The target is a DUF6292 domain-containing protein from the Pseudonocardiaceae. The site in question spans several strands and their neighboring loops, mixing acidic side chains with nonpolar ones.

Target sequence: MSGLIDTDLEFWFQRGLRAYLGEVARALGFGLESCTVDVDVPVSAYLAVDWRLRRFPERDVALLWDEVHGWAVAVEAACGEEMIVLSYLGGEDILPPPREVVRFLAALRAGTREPDRPGSPVLRRAGRHQELLPLLPAR

The binder is a nanobody of 116 residues, starting from: QLQLVESGGGLVQAGGSMRLSCAASGTISNRAVGWHRQAPGKQRELVAKIFEDWTYIDDSVKGRFTISRDNTKNTVYLQMNSLKVEDTAVYYCAAKPPFFSRYQYWGQGTQVTVSS

Backbone model:
């Protein structure tokens, strides 16, 4: 299955994923420049948040997404190299509507949802990210 | 800060087998971990990688090498069978931070020498 077909699918996957992430960023009031994607295994993404949580005033906040665990809110560790996940959105949808991600982040900011540091939910297997292509925006 | 220590390298005759271990100072169950190698005068190359139940083995060693993980010992293994002289290299273990990161932690490497 390697070759030209794999290259084409990878190209469209990356475009679709960036388009979806852009919809989420826009819904949160951020630009596409806030998004970073790592097309590895697992495929993952990082959205920078420009405000901080009251409980972690000295740490930058980010939204994380990956192809296995879905969306999470995290803070950066003191060294700046690792993330500490505070909460996962959960549910069964790996690519939920942007409004659901907005509500998730807003609840943590407002304190109506507490950081719970749960185990990582497993929504799907790693290494099969091309299966997500039909679920992504068509550009 | 995660520390990685490789062990199990040494001298082996062609056709032989060897198992490398990468012991981590902390939890590795939620990390992508890879084995890389660098032969003299060559660039470092990825040989095998594991994340949860997903594995990758490079075509140059497919069918001869396998990668596995023991989460209770925080250790990743590279089983190398049917070794060839061209497998001679320093083998490095590398692990990513969990979740998202562009950085990797690296071990010091272990020498594997295959004699014919």
């Amino acid at each position: 299955m390697s070759g030209l077909i794999d290259t084409d699918l990878e190209f469209w996957f990356q475009r679709g994923l960036r388009a979806y992430l852009g919809e989420v960023a826009r819904a949160l009031g951020f630009g596409l420049e806030s998004c970073t994607v790592d097309v590895d295994v697992p495929v993952s993404a990082y959205l920078a948040v420009d405000w901080r949580l009251r409980r972690f005033p000295e740490r930058d906040v980010a939204l994380l997404w990956d192809e296995v665990h879905g969306w999470a809110v995290a803070v950066e560790a003191a060294c700046g190299e690792e993330m500490i996940v505070l909460s996962y959105l959960g549910g069964e949808d790996i690519l939920p509507p942007p409004r659901e991600v907005v509500r998730f982040l807003a609840a943590l900011r407002a304190g109506t949802r507490e950081p719970d540091r749960p185990g990582s939910p497993v929504l799907r297997r790693a290494g099969r990210h091309q299966e997500l292509l039909p679920l992504l925006p068509a550009r | 800060q995660l520390q990685l220590v490789e062990s199990g390298g040494g001298l082996v005759q062609a056709g032989g087998s060897m198992r490398l271990s990468c012991a981590a100072s902390g939890t590795i169950s939620n990390r992508a971990v890879g084995w890389h190698r660098q032969a003299p005068g060559k660039q470092r190359e990825l040989v095998a990688k594991i994340f949860e139940d997903w594995t990758y083995i490079d075509d140059s060693v497919k069918g001869r090498f396998t990668i596995s993980r023991d989460n209770t010992k925080n250790t990743v293994y590279l089983q190398m069978n049917s070794l060839k002289v061209e497998d001679t290299a320093v083998y490095y273990c590398a692990a990513k931070p969990p979740f998202f990161s562009r950085y990797q932690y690296w071990g010091q490497g272990t020498q594997v020498t295959v004699s014919s």

Every structure and every effect on binding described here is computed, not measured. Residues are numbered sequentially along each chain, not by an antibody scheme. Each mutant is made from and compared with the current lead, the best design up to that point.

## Glutamine at 97

Binder Pro97, in the CDR3 loop, rests against target Glu82. Is the interaction likely to be reinforced by Pro97Gln?

Yes, it is predicted to strengthen, and this mutant becomes the current lead. The glutamine hydrogen-bonds to the backbone of target Met83, which proline cannot do. The pose also shifts, adding CDR2 packing on target His69 and Arg125 while shedding some CDR3 contacts, so the new bond may be only part of the reason.

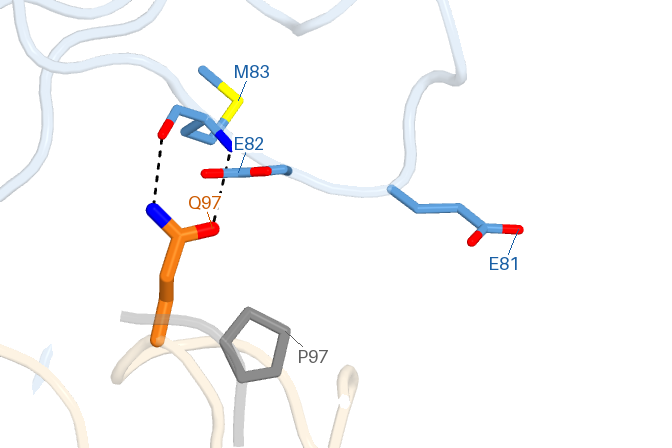
Pro97Gln beside target Glu81, Glu82 and Met83, with the old side chain gray, the new one orange and target residues blue. The close-ups each come from a single predicted structure, whose polar contacts are dashed; a bond that most other predictions lack is treated as absent in the text.

## Tyrosine at 51

Binder Phe51, in CDR2, lies against target Pro42, Val68, His69 and Ala126. How does Phe51Tyr look for binding?

Unremarkable: predicted binding is about the same, and the lead stays. The tyrosine hydrogen-bonds to target His69 but loses Val68, while binder Glu52 and Asp53 give up some contacts. Gains and losses probably cancel.

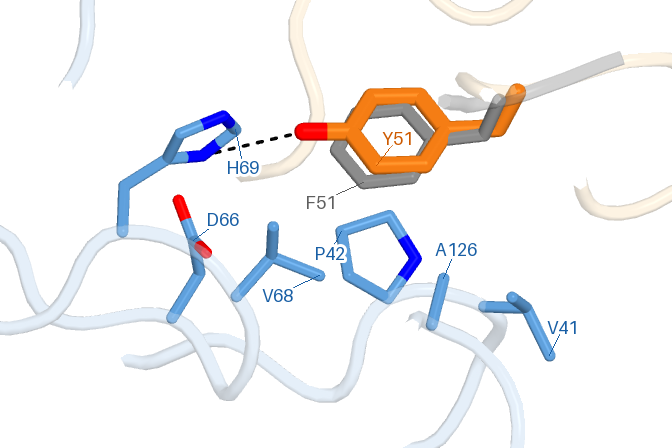
Phe51Tyr among target Pro42, Val68, His69 and Ala126.

## Leucine at 97

Binder Gln97 hydrogen-bonds to the backbone of target Met83. Is Gln97Leu tolerated without loss of affinity?

No, predicted affinity falls, so glutamine stays. Leucine touches target Met83 but has no polar side-chain group to bond with it, and binder Phe100 and Gln104 lose their contacts with target Glu81. Nonpolar packing seems a poor substitute here.

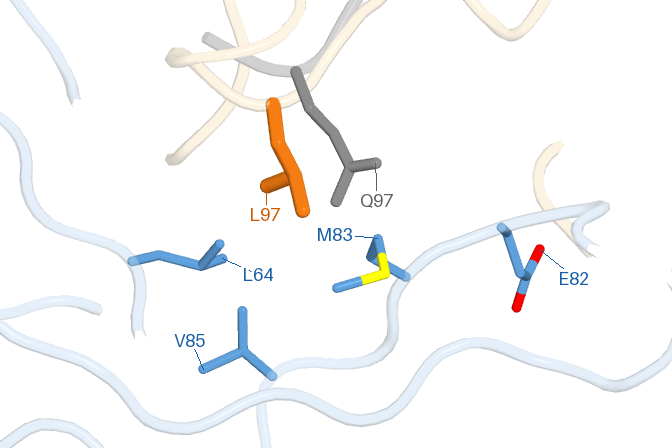
Gln97Leu near target Leu64, Glu82, Met83 and Val85.

## Tyrosine at 97

Binder Gln97 reaches the target's Met83 backbone with a slim, flexible side chain. Tighter or looser binding after Gln97Tyr?

Looser, in the prediction, and the swap is dropped. Tyrosine keeps the hydrogen bond and adds packing on the same residue, but binder Asp53 and Tyr105 lose their bonds to target Ala126 and Glu82, respectively. The bulky ring may fit only at a cost elsewhere.

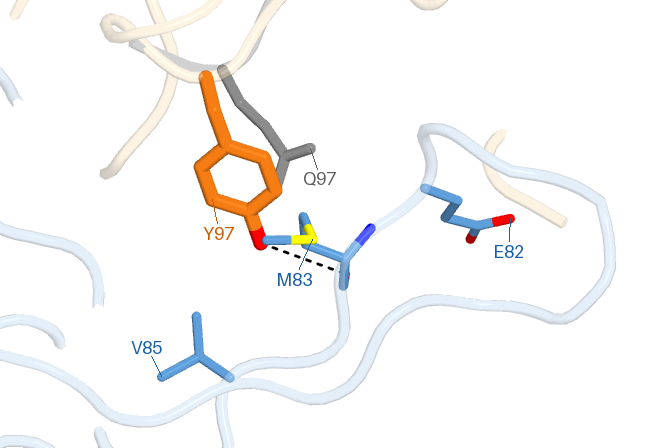
Gln97Tyr beside target Glu82, Met83 and Val85.

## Methionine at 104

Binder Gln104, in CDR3, hydrogen-bonds to the backbone of target Glu81. Is Gln104Met likely to reinforce the interaction?

No, it is predicted to undermine it badly, and the lead stands. Methionine finds no lasting contact, the pose shifts, and binder Phe51 comes away from target Val68 and His69. The glutamine's amide probably helps hold the whole nanobody in position.

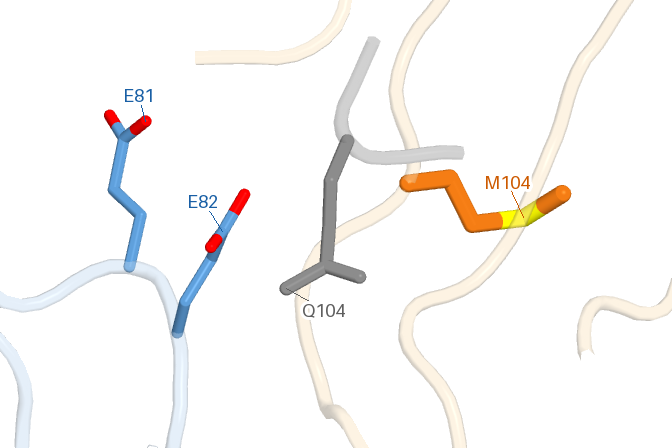
Gln104Met next to target Glu81 and Glu82.

## Asparagine at 54

Binder Trp54, in CDR2, covers target loop residues Val41, Ala126 and Gly127. How does Trp54Asn look for binding?

Very poor; modelled binding deteriorates sharply, and tryptophan stays. Asparagine reaches only target Val41, and binder Asp53 loses its bond to the target's Ala126 backbone. A small polar group apparently cannot replace a broad ring on this largely nonpolar patch.

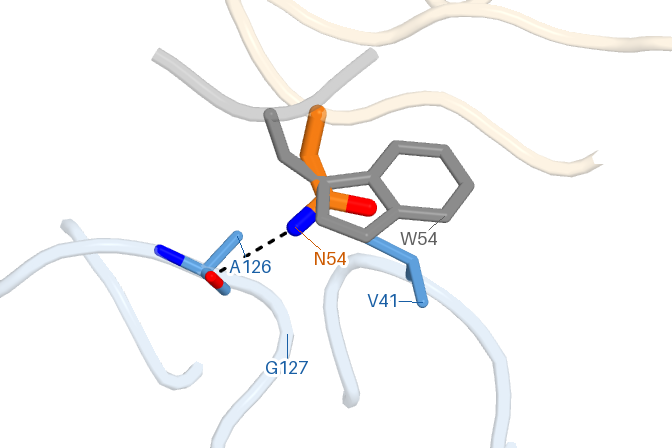
Trp54Asn with target Val41, Ala126 and Gly127.

## Alanine at 30

Binder Asn30, in CDR1, hydrogen-bonds to target Tyr88. Is Asn30Ala tolerated without loss of affinity?

Yes, and predicted affinity even improves, making this the current lead. Alanine gives up the bond and settles against target His69, while binder Phe99 loses touch with target Met83. Perhaps the amide's bond did not repay the cost of shedding its water, and a small methyl group fits more easily.

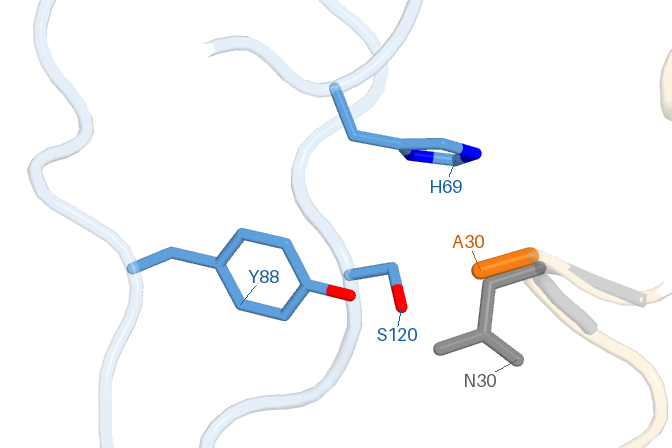
Asn30Ala near target His69, Tyr88 and Ser120.

## Asparagine at 29

Binder Ser29, also in CDR1, only grazes target Ser120. Tighter or looser binding after Ser29Asn?

Neither, really, by the computation, so the lead is unchanged. Asparagine makes the same faint contact, and binder Phe99 regains target Met83 to no clear benefit. This position probably lies too near the rim for the swap to matter.

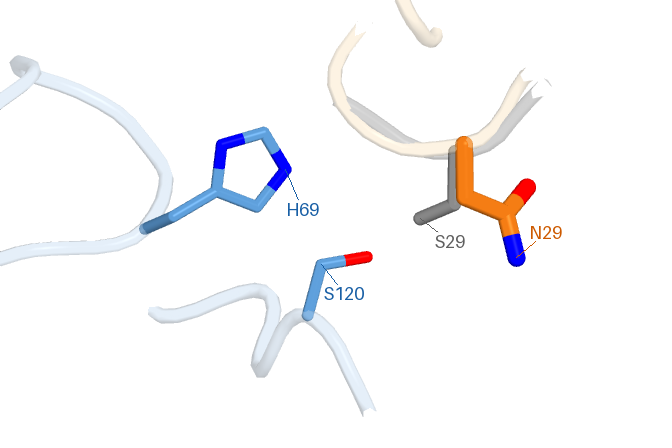
Ser29Asn with target His69 and Ser120.

## Glutamine at 30

Binder Ala30 sits against target His69. Is the interaction likely to be reinforced by Ala30Gln?

No, it is expected to weaken, and alanine stays. Glutamine lies against target Ser120 instead of His69, and a salt bridge gained between binder Lys96 and target Asp40 does not compensate. With both amides ranking below alanine, the spot seems to favor something small and nonpolar.

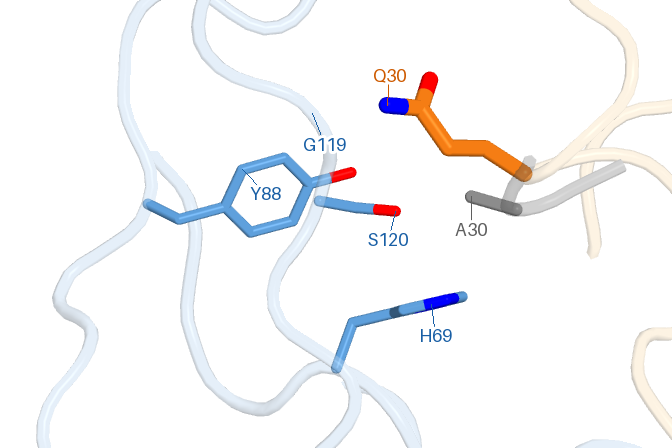
Ala30Gln among target His69, Tyr88, Gly119 and Ser120.

## Tryptophan at 99

In the current lead, binder Phe99 of CDR3 merely brushes target Asp38, Ser44, Ala45 and Tyr46. How does Phe99Trp look for binding?

Promising: predicted binding improves, and this mutant takes the lead. Tryptophan nestles against target Leu64, Met83 and Val85 and hydrogen-bonds to the Trp65 backbone. Its larger ring probably fills this nonpolar strand surface better, and it carries an NH donor that phenylalanine lacks. Binder Lys49 and Pro98 also gain hydrogen bonds, although binder Ala30 leaves target His69.

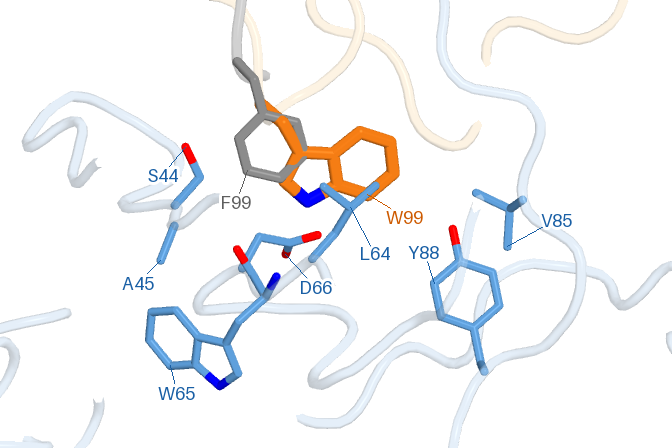
Phe99Trp with target Ser44, Ala45, Leu64, Trp65 and Val85.

## Tyrosine at 57

Binder Ile57, in CDR2, has no consistent contact with the target. Is Ile57Tyr tolerated without loss of affinity?

Yes, with computed affinity essentially unchanged, though the swap is not carried forward. Tyrosine does not engage the target either, which likely explains the indifference.

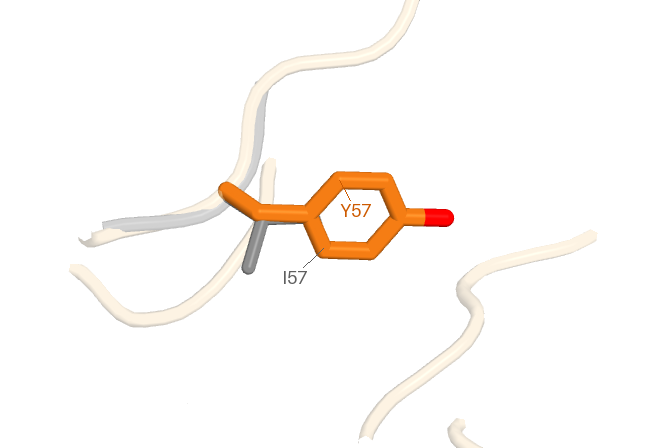
Ile57Tyr, with no target residue close enough to be drawn.

## Asparagine at 100

Binder Phe100, in CDR3, lies along target Glu81, Glu82 and Met83. Tighter or looser binding after Phe100Asn?

Neither, as modelled, and the lead keeps phenylalanine. Asparagine only skims target Asp38 and Glu81, but binder Gln97 and Tyr105 gain contacts with target Glu82. These may offset the missing ring, or the ring may contribute little against such an acidic stretch.

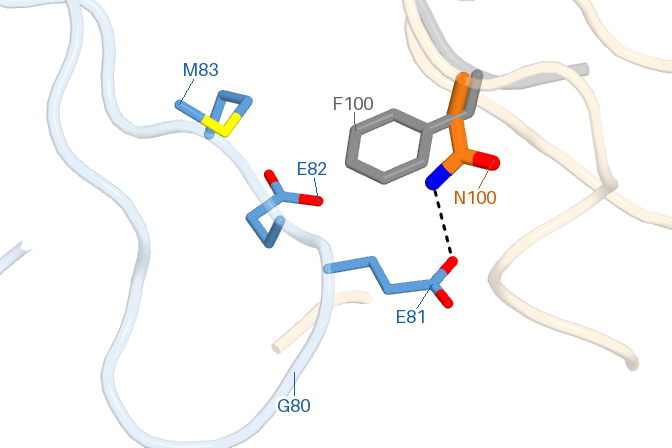
Phe100Asn beside target Gly80, Glu81, Glu82 and Met83.

## Leucine at 97, alongside Trp99

Binder Gln97 now both presses on target Met83 and bonds to its backbone. Is Gln97Leu likely to reinforce the interaction in this setting?

No, the predicted interaction weakens, and glutamine is retained. Leucine keeps the packing without the bond, and binder Trp99 loses contact with target Met83. The same result in two backgrounds suggests that the hydrogen bond matters.

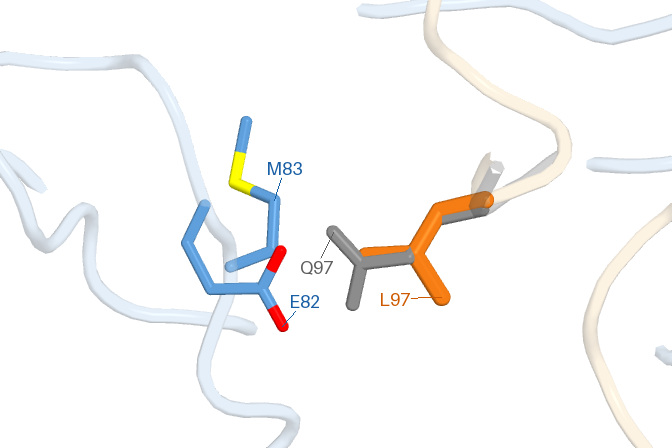
Gln97Leu next to target Glu82 and Met83.

## Threonine at 54

The ring of binder Trp54 still spans target Val41, Ala126 and Gly127. How does Trp54Thr look for binding?

Very poor, with a large predicted loss, so the swap is discarded. Threonine touches target Val41 and Ala126 and even bonds to the latter's backbone, but misses Gly127. Binder Phe51 and Asp53 both lose their hold on target Ala126, suggesting that the tryptophan also supports its CDR2 neighbors.

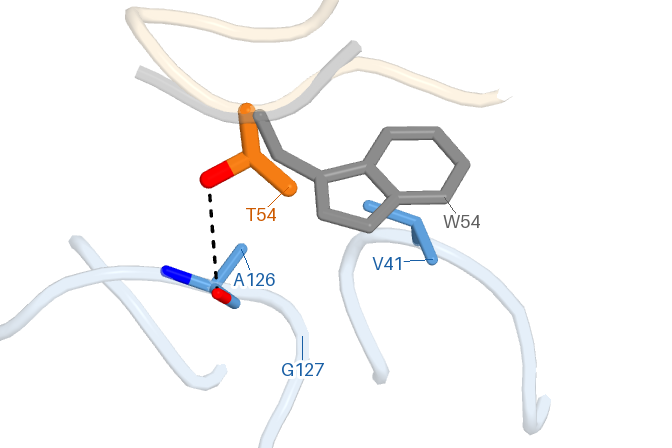
Trp54Thr with target Val41, Ala126 and Gly127.

## Arginine at 97

Binder Gln97 meets target Met83 with a neutral amide, close to the target's acidic Glu82. Is Gln97Arg tolerated without loss of affinity?

No, predicted affinity drops steeply, and the lead holds. Arginine makes only glancing contact with target Glu82, Met83 and Val85, forming neither a salt bridge nor the backbone bond. It is probably too long for the spot, however suitable its charge seems.

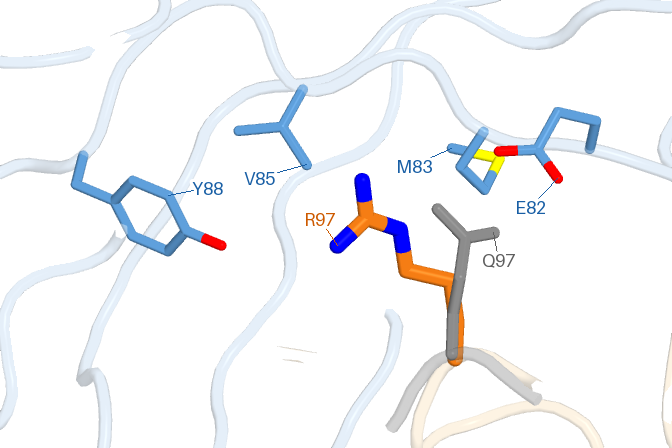
Gln97Arg near target Glu82, Met83, Val85 and Tyr88.

## Methionine at 98

Binder Pro98, in CDR3, tucks against target Pro42 and Asp66, and its backbone hydrogen-bonds to target Ser44. Tighter or looser binding after Pro98Met?

Much looser, according to the prediction, so proline stays. Methionine keeps those contacts, which therefore do not explain the drop. Binder Lys49, Glu52 and Asp53 each lose an interaction, so proline's compact, rigid ring may help seat both loops together.

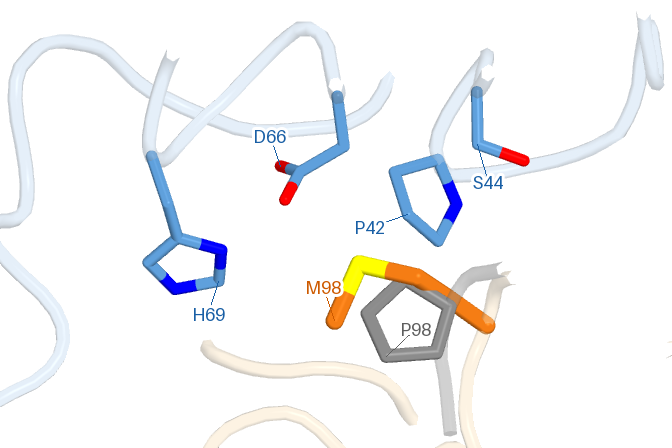
Pro98Met among target Pro42, Ser44, Asp66 and His69.

## Tyrosine at 98

Binder Pro98 remains in contact with target Pro42, Ser44 and Asp66. Is the interaction likely to be reinforced by Pro98Tyr?

No, it is predicted to suffer greatly, and the mutant is set aside. The modelling yields no reliable placement on the target, so new contacts cannot be assigned. As with methionine, added bulk or lost rigidity is a plausible but uncertain cause.

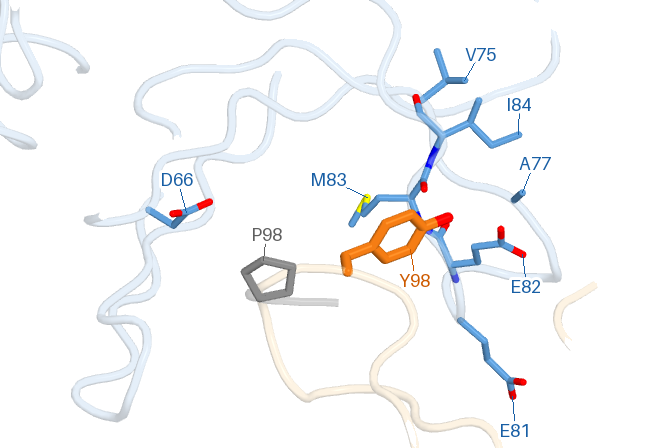
Pro98Tyr laid onto the earlier design's pose, near target Asp66, Glu81, Glu82 and Met83.

## Alanine at 54

Binder Trp54 offers a wide, flat face to target Val41, Ala126 and Gly127. How does Trp54Ala look for binding?

Poor; computed binding deteriorates, and tryptophan is kept. Alanine scarcely reaches target Val41 and Ala126, though binder Lys49 and Phe51 pick up packing on that valine. Lost ring coverage is the likely cause, and this partial compensation may be why alanine costs less than asparagine or threonine.

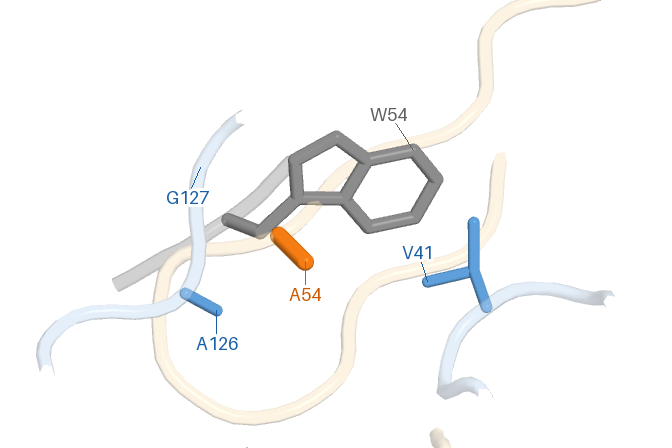
Trp54Ala with target Val41, Ala126 and Gly127.

## Which design ranks highest?

The best overall carries Asn30Ala/Pro97Gln/Phe99Trp. It is predicted to bind far better than the starting nanobody, and its interface is modelled with confidence.

Its sequence is: QLQLVESGGGLVQAGGSMRLSCAASGTISARAVGWHRQAPGKQRELVAKIFEDWTYIDDSVKGRFTISRDNTKNTVYLQMNSLKVEDTAVYYCAAKQPWFSRYQYWGQGTQVTVSS

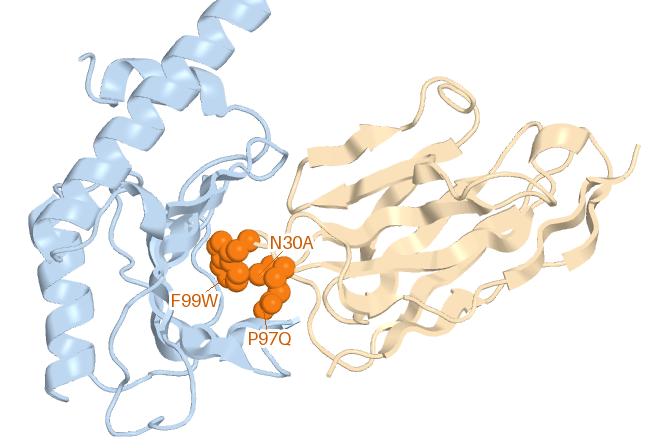
The whole final complex, with the target pale blue, the binder pale orange and the side chains changed by Asn30Ala/Pro97Gln/Phe99Trp as orange spheres.

## What does this target want from a binder?

The predictions favor a CDR3 that hydrogen-bonds to the target's backbone: binder Gln97 to target Met83, binder Trp99 to target Trp65, and binder Gln104 to target Glu81. That calls for neutral amides at binder positions 97 and 104, a compact proline at 98, and at 99 a large aromatic donor that also covers target Leu64, Met83 and Val85.

In CDR2 they favor a broad ring at 54 over target Val41, Ala126 and Gly127, with either phenylalanine or tyrosine at 51. Binder Lys49 and Asp53 form modelled salt bridges with target Asp40 and Arg125, respectively, though no swap tests them. In CDR1, alanine is preferred to either amide at 30. Binder positions 29, 57 and 100 each accept the one alternative tried.

The swaps to avoid, on these predictions, are those that shrink binder Trp54, put a larger residue in place of Pro98, remove the amide of Gln104, or make position 97 purely nonpolar, aromatic or positively charged.